Nanobody variants against holo-[acyl-carrier-protein] synthase

The target is holo-[acyl-carrier-protein] synthase from the Terrabacteria group: MIKGTGVDIIEISRIEKSLTNEKFVERIFTKKEQEYCNSRKQMAVSSYAARFAAKEAVVKALGTGISGGGLWTDIEILPDDDGAPHVKLYGYFAYIATKRKIYNIFISLSHCKEYAVAQAILEG

The starting nanobody, numbered sequentially rather than by an antibody scheme: EVQLVESGGGLVQAGGSLRLFCAASGFAVSNYDMSWLRQAPGKRREWVALITTEGILFNADSVKDRFTISRDNAKNTVSLQMNSLKPEDTAIYFCARIELDDDDDFNPPLVYWGQGTQVTVSS

The predicted pose of the binder on its target:
């Protein structure tokens, strides 16, 4: 059963500007996400932007917002063994998913020159 | 009336320990998911630890293996044992009751919290 959906779109240039701020990067992205995105070379900025949009989409789908004390680093988006993006929840967001009986989270990422978009679908 | 009163804060040196206490009134702590949050200077309030009505524990990664939330249903209290304290743990700590709707709607959780207790960790 679909328990929730979320979508977010973001300007890649906004993320590019924000990535120069080390505190922004550390607040939003896990070390593993930073490693992966940085390894993408010319695609690094779009990889960060897509992950930022995906985290926003997941939070919207969960219906909690971030103001309840959840951390952006409690949502981790890395490729699985097949290269597809996979979401792992920790801490506060793992608690929310458990209480709302969400067993799977599916995401899709895409981008063009100027924008990144992400969709999240919660299954339980 | 729902009330949460935090205590046990204070000044402690890095590496030290503190135990925070939360006295609840107007409800039974056994019936709600209970949590500790904290707010450091210049930062927004963030979640620290949580215990569900079923006794399942969730901890923020930054305090994992150092902080332990527990609940005493007979005394109607929640506590936070804080070990190996770091200067980064300096914050006002809040006890909170969380109401999360069980239906599939996108309703934000209702969070009730007290006035907080200051924890200061000196280096």

All structures and binding outcomes here are computed predictions, not measurements.

1. The first mutant carries D33→Q in CDR1. Binder D33 hydrogen-bonds to and rests against target Y95, and forms a salt bridge with target K99. Compared with the starting sequence, the mutation produces far looser predicted binding. The mutant cannot be placed reliably on the target. Glutamine is longer and uncharged, so it may spoil both the geometry and the charge pairing.

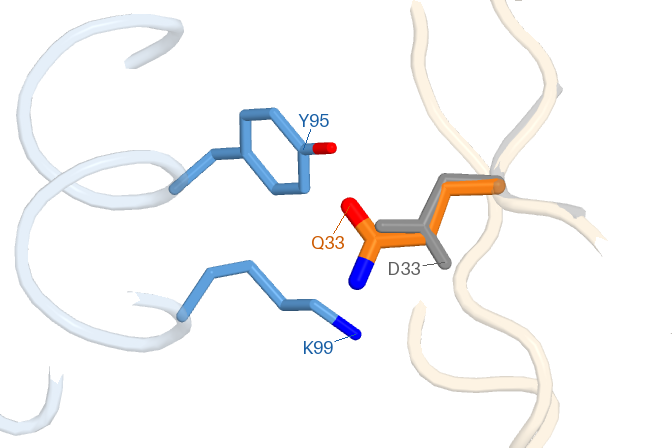
D33→Q laid onto the parent's pose, with the old side chain gray, the new one orange, and target Y95 and K99 blue. In every panel, a dashed line is a polar contact in that particular model; the discussion ignores those that don't recur across predictions.

2. The starting design remains the parent sequence, the best so far. D104→Y changes a CDR3 residue with no lasting target contact. After this mutation, the binder is predicted to bind about as before. Tyrosine finds no steady partner either, which probably explains the indifference, and D104 stays.

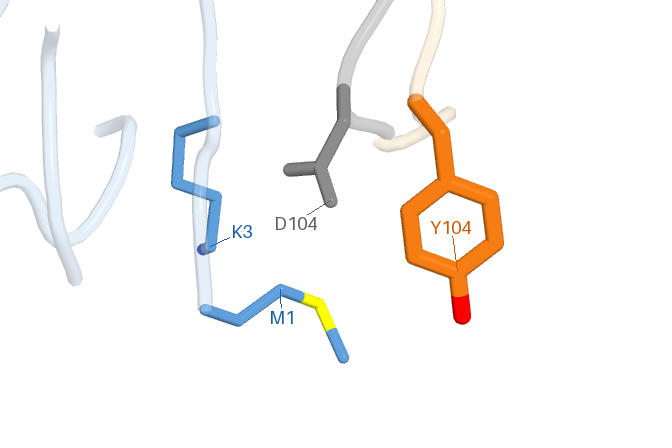
Binder D104→Y, shown with target M1 and K3.

3. D33→E alters the partner of target Y95 and K99, while F58→Y alters a CDR2 ring lying against target A94 and Y95. With both, the modelled binder appears to bind much less tightly. No dependable pose emerges. Glutamate keeps the charge, hinting that length matters at position 33, but the added hydroxyl at 58 could also be responsible.

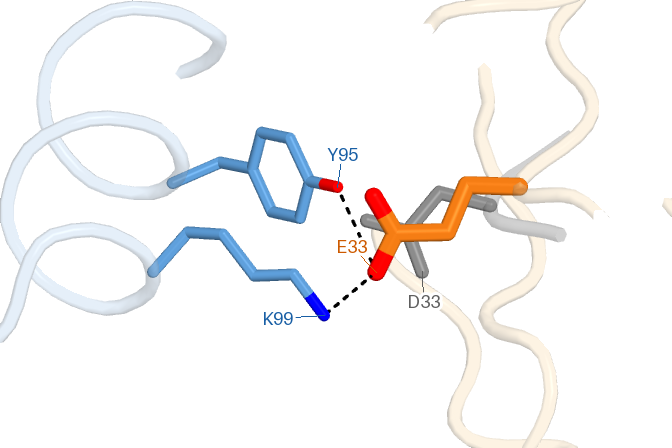
Binder D33→E, shown with target Y95 and K99.

4. L50→V shortens a CDR2 side chain that touches target Y95. The predicted effect on binding is positive, and V50 enters the parent sequence. Valine still meets that tyrosine. Binder W47 gains a hydrogen bond to the target G68 backbone, while binder F58 and the N59 backbone engage target G91. Binder R44 no longer sits near the like charge of target R27, although the salt bridge from binder E54 to target K99 is lost. The smaller side chain may let the binder settle differently against the target's glycine-bearing loops.

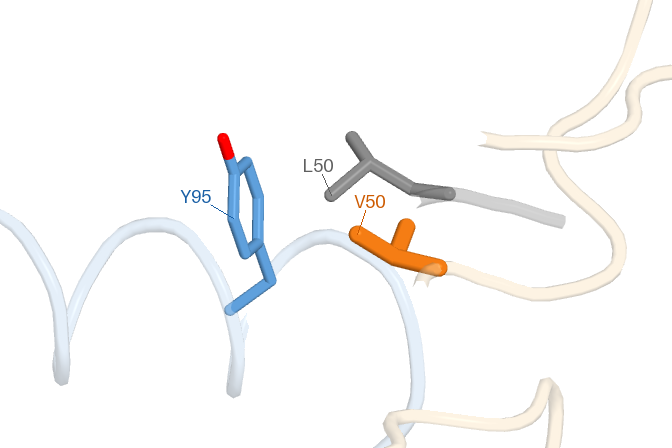
Binder L50→V, shown with target Y95.

5. F106→M replaces a CDR3 ring that only grazes target A61, G63 and R100. There is reason to expect that this makes binding neither stronger nor weaker. M106 makes a backbone hydrogen bond with target R100, but the mutation is not kept. An aromatic ring seems unnecessary at so light a contact.

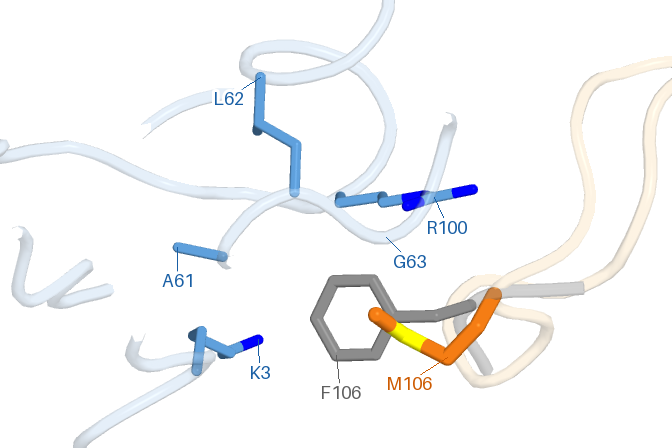
Binder F106→M, shown with target K3, A61, L62, G63 and R100.

6. F58→W comes with D103→Q. Binder F58 lies across target G91, A94, Y95 and T98, whereas D103 in CDR3 has no steady partner. Compared with the parent sequence, the pair produces looser predicted binding. Tryptophan keeps the helix contacts but loses target G91, and Q103 stays free. Binder W47 loses its hydrogen bond to target G68, and binder T52 leaves target Y95. The larger ring may displace its neighbours, though the lost charge at 103 could contribute.

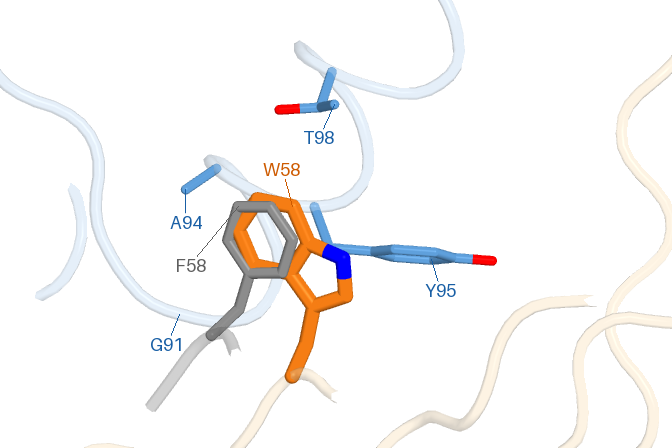
Binder F58→W, shown with target G91, A94, Y95 and T98.

7. This mutant combines F58→H, D103→S, F106→Y and P109→L. In the parent sequence, F58 covers target G91 and the adjoining helix, D103 is free, F106 makes glancing contacts, and P109 rests on target Y92. After these mutations, the binder is expected to bind more loosely. H58 hydrogen-bonds to target T98 but loses G91, Y106 meets target G63, and neither S103 nor L109 holds a contact. The new polar bond may not repay the lost packing.

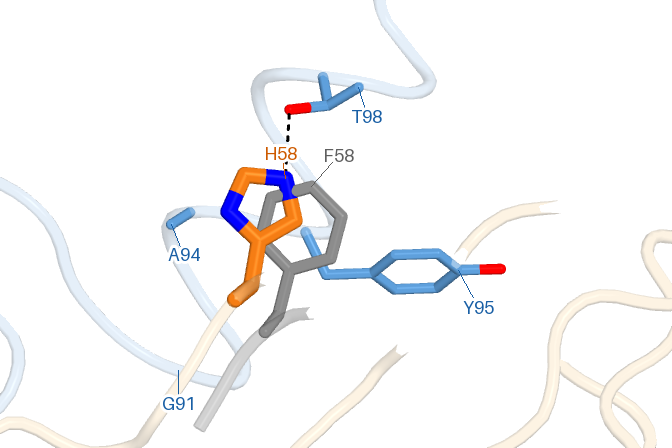
Binder F58→H, shown with target G91, A94, Y95 and T98.

8. M34→T, V50→L, F58→E and F106→L come together. Binder V50 and F58 both touch target Y95, F106 brushes the target, and M34 in CDR1 has no steady contact. With these mutations, the modelled binder appears to bind far less tightly. It adopts another pose: L50 meets target G68 and Y92, E58 hydrogen-bonds to target Y95, and L106 reaches target I10 and R14. Putting a charge in place of a packed ring is a plausible cause, but it is not tested alone.

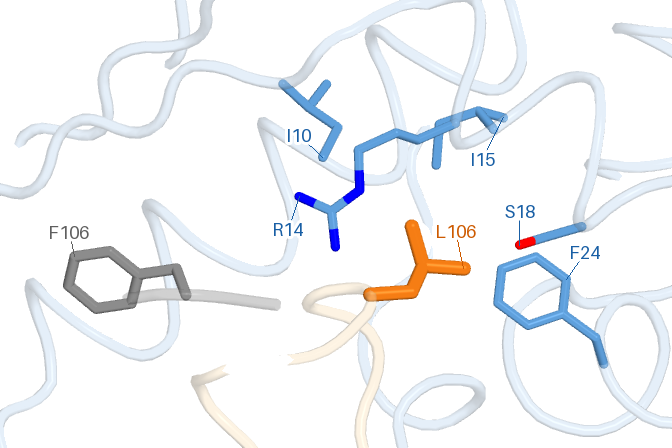
Binder F106→L, with the parent laid onto the mutant's pose, near target I10, R14, I15, S18 and F24.

9. D103→F and P109→V change two CDR3 residues, the first without a steady contact and the second against target Y92. Their predicted effect on binding is strongly negative. No trustworthy pose is found. Proline restricts the backbone and aspartate suits solvent, so either replacement might disturb the loop's shape.

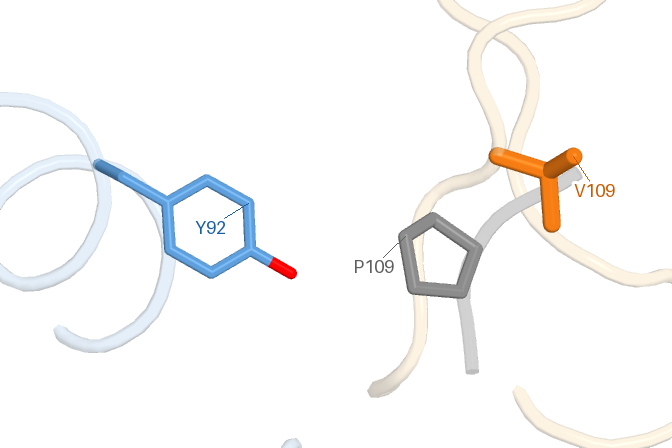
Binder P109→V, shown with target Y92.

10. The mutations are V50→L, N59→Y, L100→F and F106→L. Binder V50 touches target Y95, N59 pairs backbones with target G91, L100 lies against target Y95 and K99, and F106 skims the surface. There is reason to expect that the set makes binding much weaker. L50 keeps its contact, F100 adds target I96, and L106 rests on target R100. However, Y59 loses the backbone bond, and hydrogen bonds from binder W47 to target G68 and binder D61 to target D74 disappear. Extra packing apparently fails to make up for them.

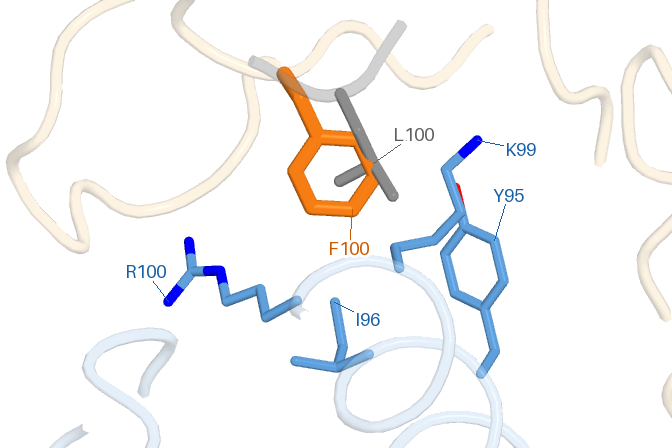
Binder L100→F, shown with target Y95, I96, K99 and R100.

11. D33→N changes the aspartate that bonds to target Y95 and K99 into its amide. Compared with the parent sequence, this produces far looser predicted binding. The mutant has no reliable placement. Asparagine is nearly the same size as aspartate, so the result points to the negative charge, and probably its pairing with target K99.

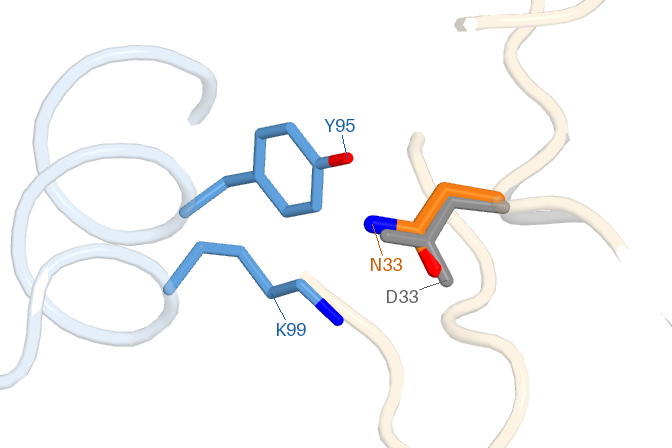
Binder D33→N laid onto the parent's pose, with target Y95 and K99.

12. This mutant carries E54→Y, N59→L, D103→W and F106→Q. Binder E54 just reaches target K99, N59 bonds to the target G91 backbone, D103 is free, and F106 touches only lightly. After these mutations, the binder is predicted to bind more loosely. L59 preserves the backbone bond, and the other new residues have no steady partners. Such small contact changes do not explain the decline.

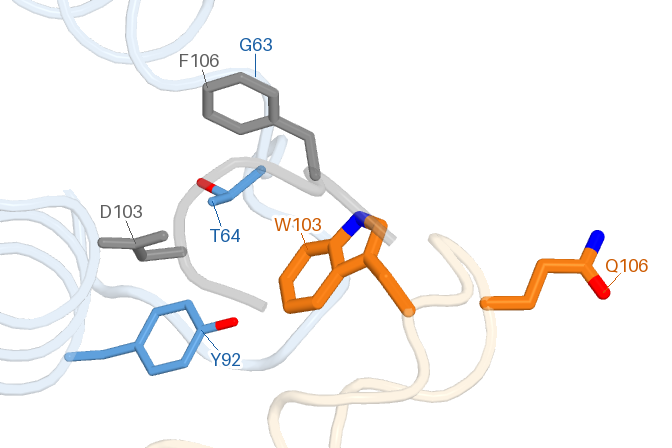
Binder D103→W and F106→Q, with the parent laid onto the mutant's pose, near target G63, T64 and Y92.

13. I98→T and L100→M change two CDR3 residues that touch target Y95, with L100 also meeting target K99. With both, the modelled binder appears to bind more tightly, and this mutant becomes the parent sequence. T98 only grazes target Y95, while M100 extends along target I96, K99 and R100. Binder W47 gains contact with target G91 and Y95 but loses its bond to G68. Flexible methionine may fit the helix better than branched leucine, though neither mutation is isolated.

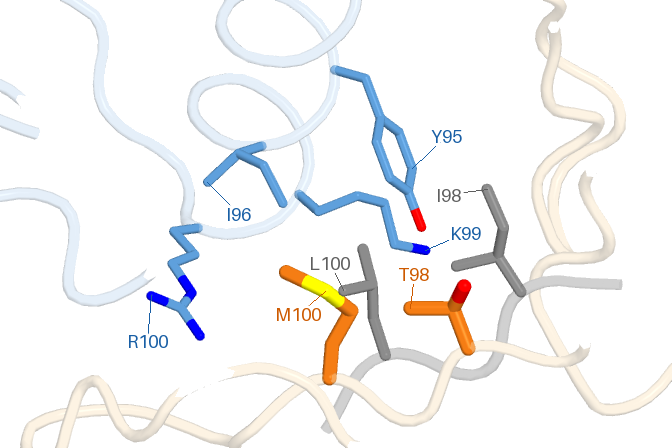
Binder L100→M and I98→T, shown with target Y95, I96, K99 and R100.

14. E54→W, F58→I, D101→Y and P108→V are combined. Binder E54 now forms a salt bridge with target K99, F58 lies on target A94, Y95 and T98, D101 is free, and P108 brushes target G63 and R100. The predicted effect on binding is strongly negative. No convincing pose results. Removing a salt bridge, a flat ring and a backbone constraint at once offers several possible causes.

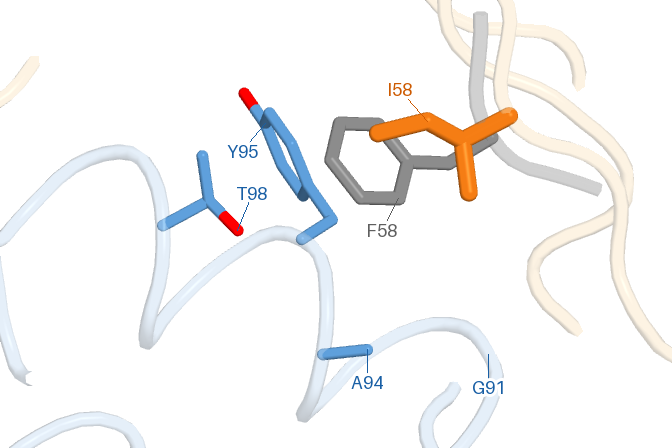
Binder F58→I laid onto the parent's pose, with target G91, A94, Y95 and T98.

15. A28→T and L110→K accompany V50→L and T98→I, which restore two starting residues. Binder V50 touches target Y95 and T98 grazes it, while A28 in CDR1 and L110 in CDR3 lack steady contacts. There is reason to expect that the set makes binding stronger, and it is kept. L50 spans target G91, Y92 and Y95, and I98 rests on that last tyrosine again. Binder W47 regains its bond to target G68, and binder E46 and F58 return to target L71 and G91. Fuller hydrophobic packing may explain the gain, although T28 and K110, which hold no contacts, could act indirectly.

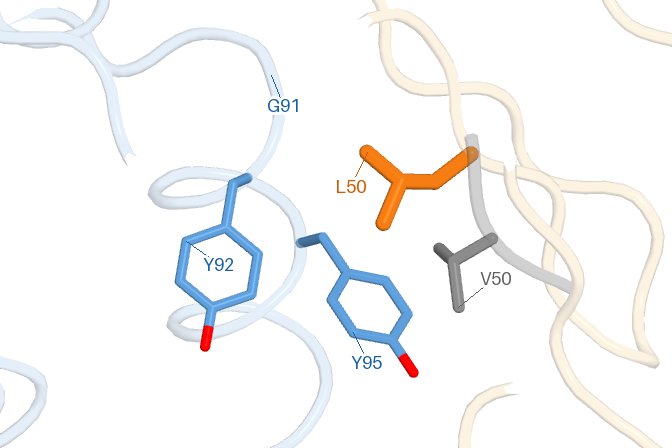
Binder V50→L, shown with target G91, Y92 and Y95.

Mutant 15 is the best design overall: EVQLVESGGGLVQAGGSLRLFCAASGFTVSNYDMSWLRQAPGKRREWVALITTEGILFNADSVKDRFTISRDNAKNTVSLQMNSLKPEDTAIYFCARIEMDDDDDFNPPKVYWGQGTQVTVSS

It differs from the start only by A28→T, L100→M and L110→K, yet is predicted to bind far better, with a confidently modelled interface. Of these three residues, only M100 steadily touches the target.

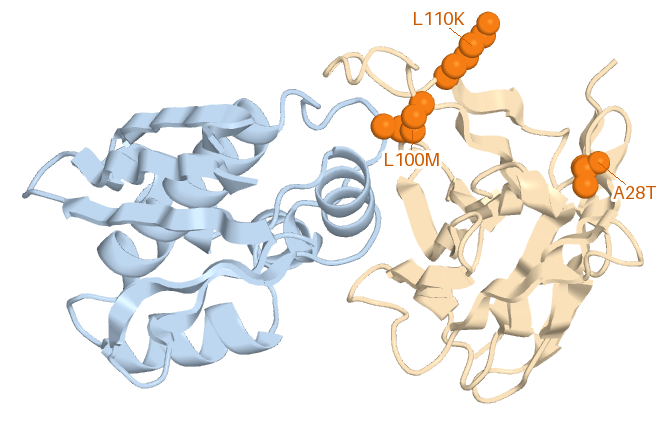
The final complex, with the target pale blue, the binder pale orange, and the side chains from A28→T, L100→M and L110→K as orange spheres.

The predictions favor a binder built around target Y95 and K99. The clearest preference is for aspartate at binder position 33, where a short, negative side chain engages both. Binder L50, T52, F58, I98 and M100 surround the tyrosine. Phenylalanine is favored at 58, although its replacements all come with other mutations, and flexible, nonpolar methionine is favored at 100. Position 50 suits an aliphatic side chain, with the choice of valine or leucine apparently depending on the rest of the sequence.

Beside this core, the predictions favor keeping the hydrogen bonds from binder W47 and N59 to the backbones of target G68, G69 and G91, and binder P109 against target Y92. Binder positions 104 and 106 tolerate the single mutations tried. The changes to avoid are neutralizing D33 and, less certainly, lengthening it, replacing F58 or the CDR3 prolines, or adding several bulky aromatic residues at once.